The binder covers a largely helical surface of a c-type cytochrome from Vibrio, where alanine, valine, leucine and isoleucine side chains lie among polar and acidic ones. It is a minibinder of 63 residues. All structures and effects described here are predictions from a model, and none has been checked by experiment.

Target sequence: MNKPLLVLCMLLPTLALANPHKEIIEARQAAFQTVEENTDAIAAALRGSEIDWAALATLSAQLVEQTLLLQTAFPQGSTEDSKARTSIWENPDKFKEQLAKLDASMIQLNTAVLAQNQSGASDTIKEGLTTCKACHRSYRARR

Starting binder: MASIFIFVYQALQKSKNEKLKKEMEEAMKEFLESDDSDDPIARNQILVKLLMLARKLIQEQQQ

Here is the predicted structure of the unmutated complex.
């Protein structure tokens, strides 16, 4: 048995007792923060003269992970006690499209990073930053 | 973090697509065995392969 599998089994009973909405709300907030932080870090690194492609591979893989989580992070009924705009659930097709576009951008960015394609990564990160801001604005309620 | 692996594990248990389940299980094993790797690019490639398979699994569950 691998250690991570054993840890996963130990966590399952605990999650069944916890409030699943509280944890998923915190996870999606953290995911948006990570997306913003990692895209900013990648953009800054791509402007440098010596690019650490291994570091960018890690940062962009984390983006692909977090945008996957976001695809599943808005279950019905998770608006209570959250900062999410209710319009997400009133117009879910638009928000789903924004999340899908963000996810596609992060996958494309990771592909460019793994190929060490500086110009491709730079172009994709510009689109990713725009998509990140649009998606986060649709998600987050004003104060 | 740990929540994405829990979600993938639960979705894997529900899937009836035996080919996808086998690919997911092999990718998860490969990723867990790479924990000690000194090659972070290779480890990240394995992780992204797993995440792409997870997308297919999630899309299957939503159909």

At the start, the binder's third helix supplies most of the interface. Its P40 rests on target A54, and its N44 lies against target A57 and A61 and hydrogen-bonds to T58. Binder Q45, V48, L51, M52 and I58 continue the contact along the helix. Binder R55 forms a salt bridge with target D103 and hydrogen bonds to target T67 and the backbone of V64. From the binder's first helix, I4 and F7 together cover target E65, L68, L69 and T72. This design is the current lead until a mutant displaces it.

The mutant S3V/L51M is predicted to bind more weakly than the starting design. Binder V3 settles against target L69, which the serine only grazes. M51 meets the same target residues as the leucine, V64, E65 and L68, while binder I58 loses target L68. The flexible methionine may fit this patch less well than a branched leucine, but the two mutations cannot be judged separately. Neither is kept.

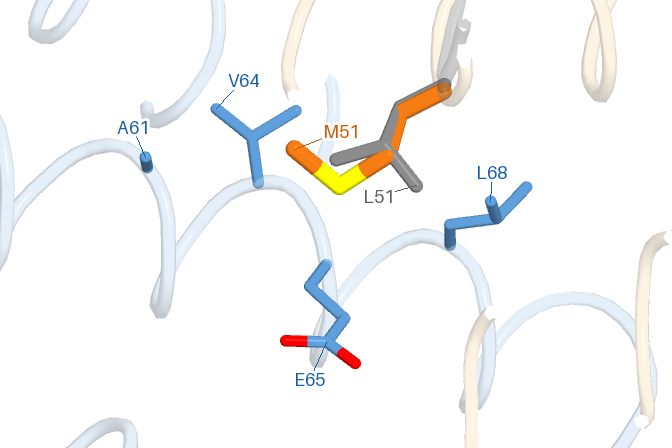
Binder L51M beside target A61, V64, E65 and L68, with the old side chain in gray, the new one in orange and target residues in blue. In every panel, a dashed line is a polar contact in that particular model; the text counts only contacts that most of the models share.

With I6N/Q10R, predicted affinity is about the same. The asparagine gives up a glancing contact with target L12, binder position 10 has no stable partner before or after, and binder I4 loses target E65. These contacts seem to matter little, and the current lead stays.

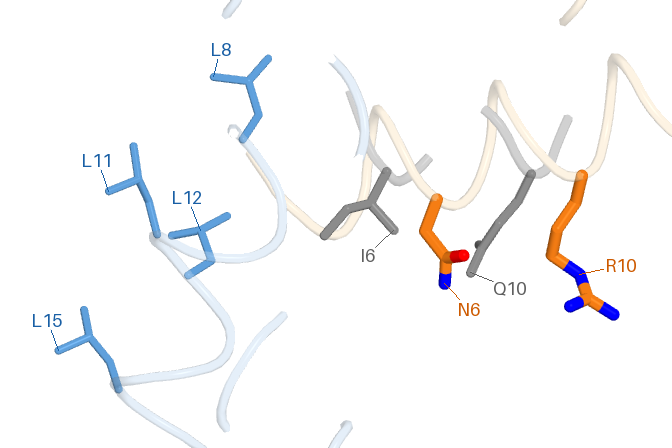
Binder I6N and Q10R, shown with target L8, L11, L12 and L15.

F5M makes no appreciable difference to predicted binding and is not retained. Neither side chain at this first-helix position holds a contact with the target, which probably explains why the aromatic ring is dispensable.

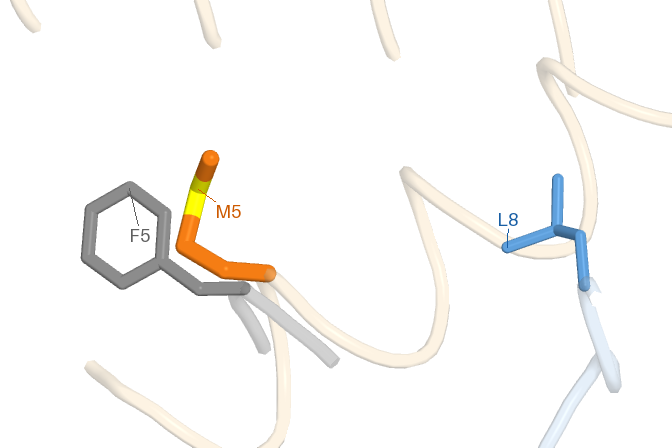
Binder F5M, shown with target L8.

V48F is predicted to improve binding greatly and becomes the current lead. In the third helix, the valine touches target A61 and N110, whereas the phenylalanine reaches target V64, I107 and L114. The larger ring appears to fill a hydrophobic patch that valine is too short to cover. One turn away, binder N44 trades its hydrogen bond to target T58 for bonds to N110 and the backbone of A57, and also comes against target L114. Part of the benefit may come from this rearrangement.

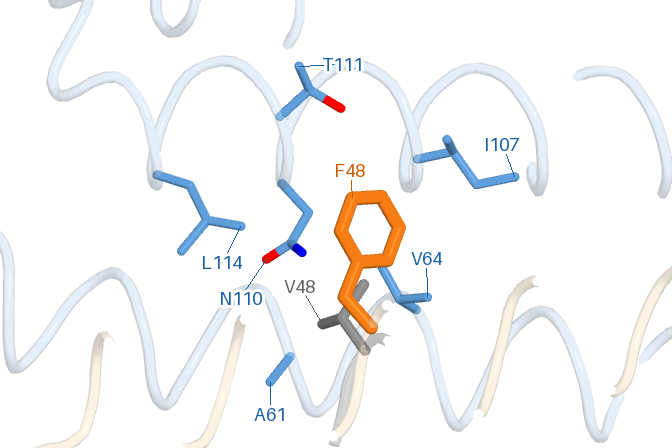
Binder V48F among target A61, V64, I107, N110, T111 and L114.

For M1Q/L12M/L47F, the predicted effect is positive, and all three mutations are carried forward. Binder L47 only brushes target A61, but F47 lies against target E65, whose side-chain carbons can support a ring. Binder Q1 remains at the fringe, near target E65, and binder position 12 stays out of the interface. L47F is the most plausible contributor, although it is not tested alone and the binder also shifts on the target.

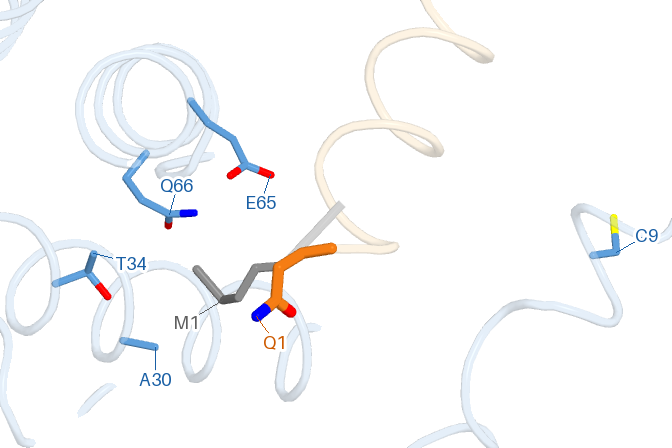
Binder M1Q, shown with target C9, A30, T34, E65 and Q66.

L51F/R55Q is predicted to impair binding severely and is set aside. In the current lead, L51 sits on target V64 and E65, while R55 pairs with target D103, hydrogen-bonds to the V64 backbone and lies along L68 and I107. The mutant cannot be placed reliably on the target, so its contacts are unknown. Glutamine lacks the charge for a salt bridge and phenylalanine may crowd the leucine's site; either could be responsible.

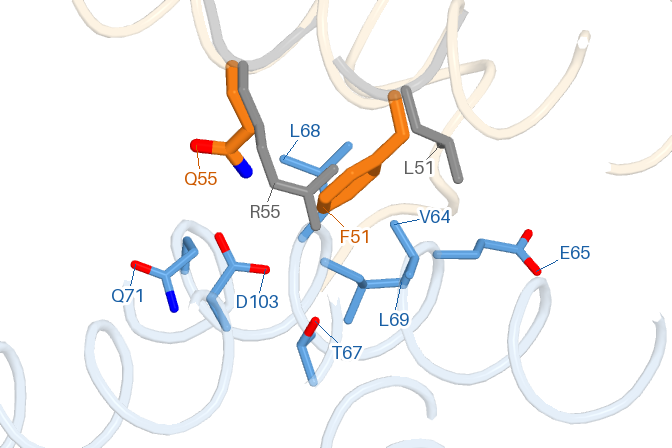
Binder L51F and R55Q, overlaid on the current lead's pose, with target V64, E65, T67, L68, L69, Q71 and D103.

Predicted affinity is far lower for I6L/F48S/R55N, and the current lead stands. No dependable binding arrangement emerges. Serine removes the ring that covers target V64, I107, N110 and L114, and asparagine has neither the reach nor the charge that arginine offers target D103. These losses seem more serious than the conservative change at binder position 6, which touches target L12 in the current lead, but their shares are unresolved.

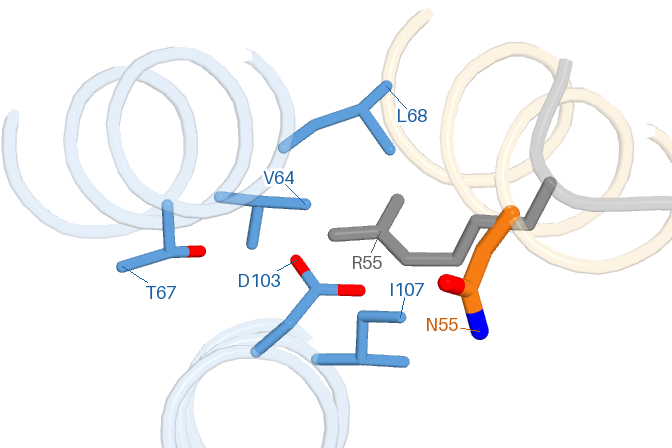
Binder R55N with target V64, T67, L68, D103 and I107.

F7L/R55H has a strongly negative predicted effect and is dropped. Binder F7 rests on target T72 in the current lead, but the mutant's position is too uncertain to assign contacts. Leucine offers less surface than phenylalanine, and histidine, shorter than arginine and mostly uncharged at neutral pH, is probably a poor partner for target D103. Both mutations may contribute.

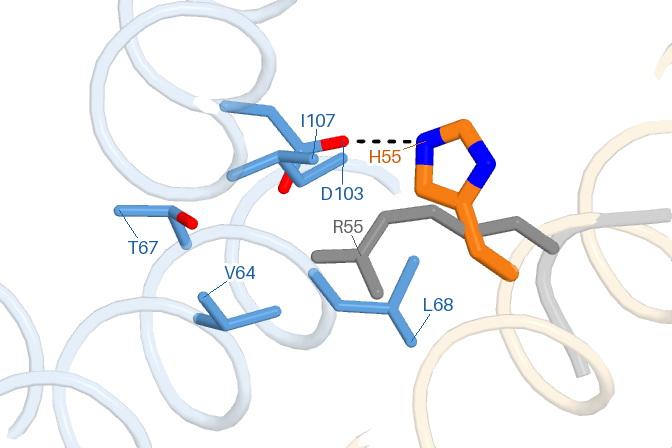
Binder R55H with target V64, T67, L68, D103 and I107.

F7Y/I58V leaves predicted binding essentially unchanged and is not adopted. Binder Y7 contacts target I24 and L69 in place of T72, while the smaller V58 still reaches target T72. The pair preserves an aromatic ring and a branched hydrophobic side chain, which may be why it is tolerated.

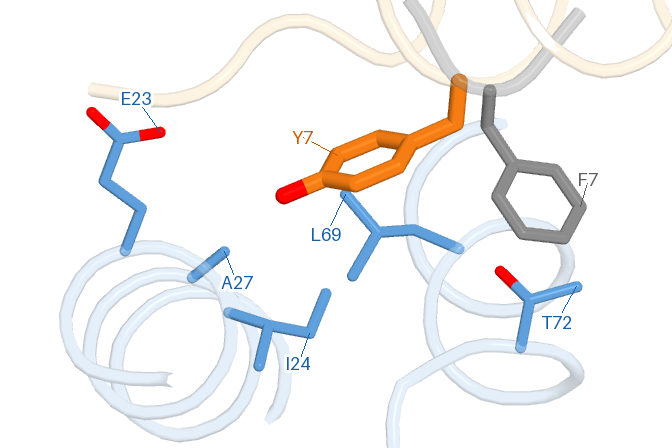
Binder F7Y beside target E23, I24, A27, L69 and T72.

The mutant I41K/F47A/R55M is predicted to bind much more weakly, so the current lead remains. It yields no trustworthy placement, leaving only the old contacts as a guide. Lysine puts a charge where binder I41 meets target W53 and A54, and alanine removes the ring lying on target E65. Methionine could mimic arginine's nonpolar stem, but not its salt bridge or backbone hydrogen bond. The repeated outcome on replacing binder R55 suggests that it is an anchor, though other mutations accompany it each time.

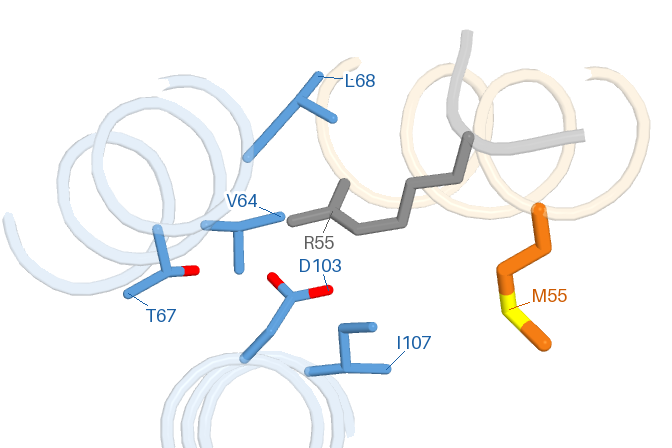
Binder R55M, overlaid on the current lead's pose, with target V64, T67, L68, D103 and I107.

F7Y/L51E lowers predicted affinity and is not kept. Binder E51 touches target E65 and L68, giving up the leucine's contact with V64 and bringing a negative charge close to that of E65. The binder shifts: Y7 lies on target L69, R55 presses against target D103, N44 loses its packing against target A57, and F47 leaves target E65. Because F7Y is tolerated alongside I58V, charge repulsion at position 51 is the likelier cause.

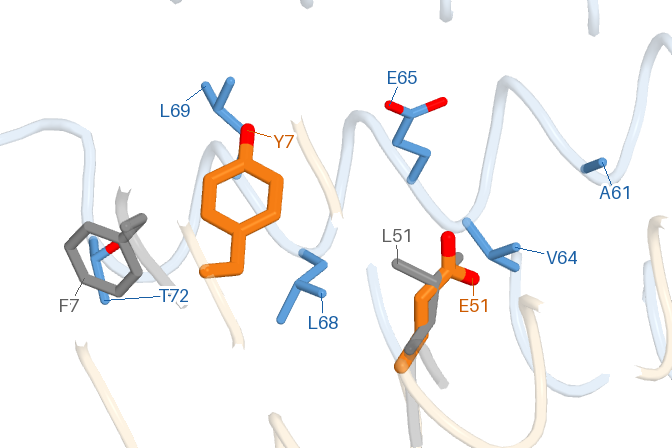
Binder L51E and F7Y with target A61, V64, E65, L68, L69 and T72.

D35V/L50M is predicted to bind more tightly, and both mutations enter the current lead. Neither position 35 in the binder's second helix nor position 50 in its third has a lasting target contact, before or after. Binder F47 does gain contact with target A61. A small adjustment within the binder is possible, but the contacts do not really explain the gain.

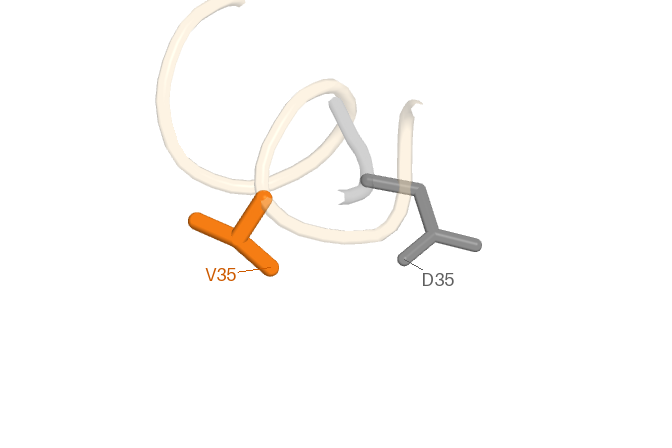
Binder D35V, with no target residue near enough to be drawn.

The predicted effect of P40E is negative, so the proline stays. Glutamate still touches target A54, but binder I41 loses that residue, and binder N44 loses both target A61 and its hydrogen bond to the A57 backbone. New contacts from binder I4 to target L69 and from binder F48 to target T111 apparently do not compensate. Proline suits the beginning of a helix, and its rigidity may hold the following residues in place.

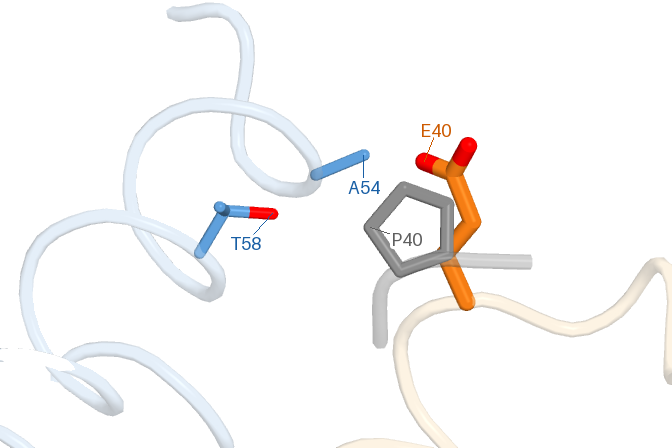
Binder P40E beside target A54 and T58.

For F7L/P40E, predicted affinity is much lower than for the current lead, and the mutant is discarded. Binder F7 by now spans target I24, L69 and T72, of which leucine retains only L69. E40 stays on target A54. Binder N44 returns to target T58, losing its hydrogen bonds to A57 and N110 and its contact with L114, while binder I4 and I58 pick up target E65 and L68, respectively. The drop exceeds that of P40E alone, suggesting that the ring at position 7 matters, at least in this background.

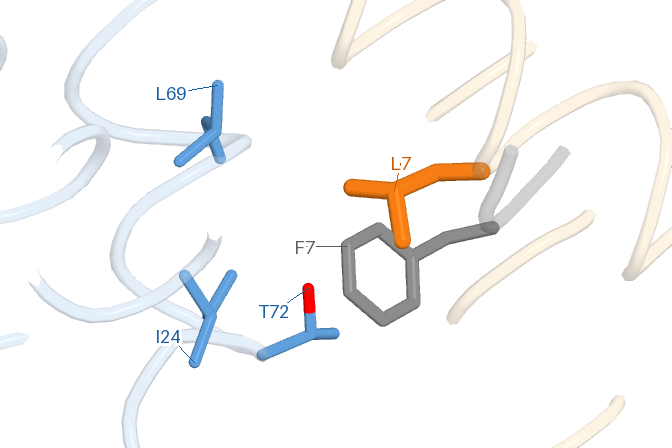
Binder F7L beside target I24, L69 and T72.

I4V/F31Y/P40E is predicted to impair binding and does not replace the current lead. Binder V4 keeps target L68 and adds L69, position 31 stays off the interface, and E40 adds a hydrogen bond to target T58. Binder F48 and I58 gain target T111 and L68, respectively. However, binder I41 again loses target A54, and N44 loses target A61 and its bond to N110. The resemblance to P40E alone points to that mutation as the main cost.

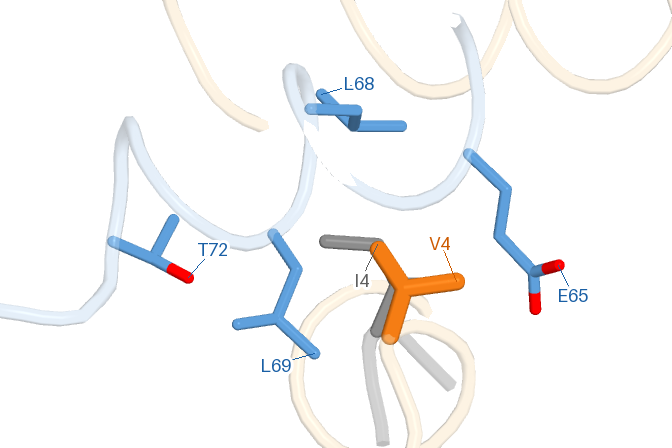
Binder I4V beside target E65, L68, L69 and T72.

A42I is neutral for predicted binding and is left out. Although it lies in the binder's third helix, neither alanine nor isoleucine engages the target consistently, so the added hydrophobic bulk presumably has nothing to cover.

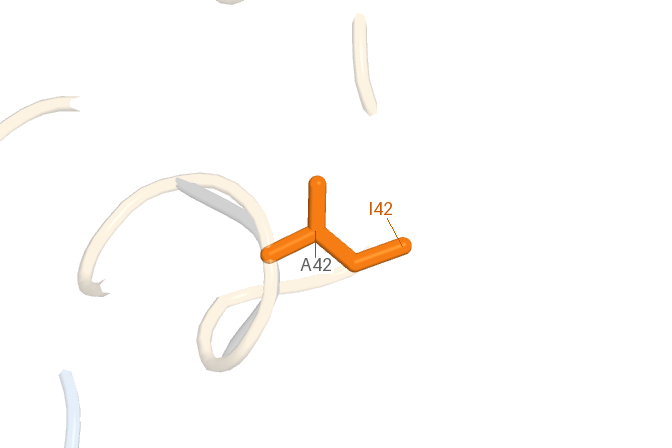
Binder A42I, with no target residue within drawing distance.

With L32E, predicted affinity stays about level, and the current lead is unchanged. This second-helix position makes no persistent target contact in either form, which probably lets it accept a charge.

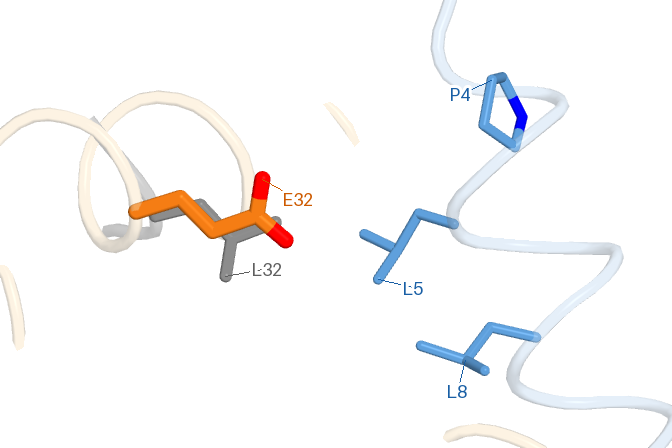
Binder L32E, shown with target P4, L5 and L8.

The best design overall carries M1Q/L12M/D35V/L47F/V48F/L50M. It is predicted to bind far more tightly than the starting design, and its interface is modelled with confidence.

Final binder: QASIFIFVYQAMQKSKNEKLKKEMEEAMKEFLESVDSDDPIARNQIFFKMLMLARKLIQEQQQ

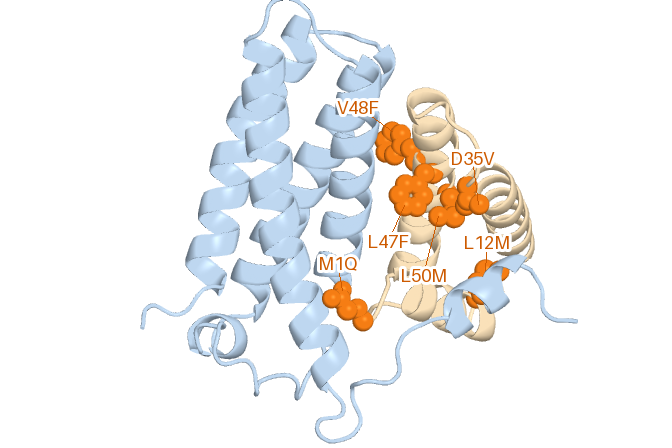
The whole final complex, with the target in pale blue, the binder in pale orange and side chains that differ from the start as orange spheres.

Against this target, the predictions favor a binder helix that combines broad hydrophobic coverage with well-placed polar groups. The clearest preference is for phenylalanine at binder position 48, over target V64, I107, N110 and L114. Arginine is favored at 55, where it reaches target D103 and the V64 backbone, although that evidence comes only from combined mutations. Leucine suits position 51, over target V64, E65 and L68, and phenylalanine at 47 probably helps by covering target A61 and E65. Proline is preferred to glutamate at 40, apparently helping to seat binder I41 and the hydrogen-bonding N44. In the first helix, position 7 appears to need an aromatic ring facing target I24 and L69.

The predictions argue against an acidic residue at binder position 51 next to target E65, against smaller side chains at 7 or 48, and against giving up R55. Mutations away from the interface mostly change little, though some may help indirectly. A new contact is not enough by itself: the favored designs add coverage while keeping the third helix's polar groups engaged.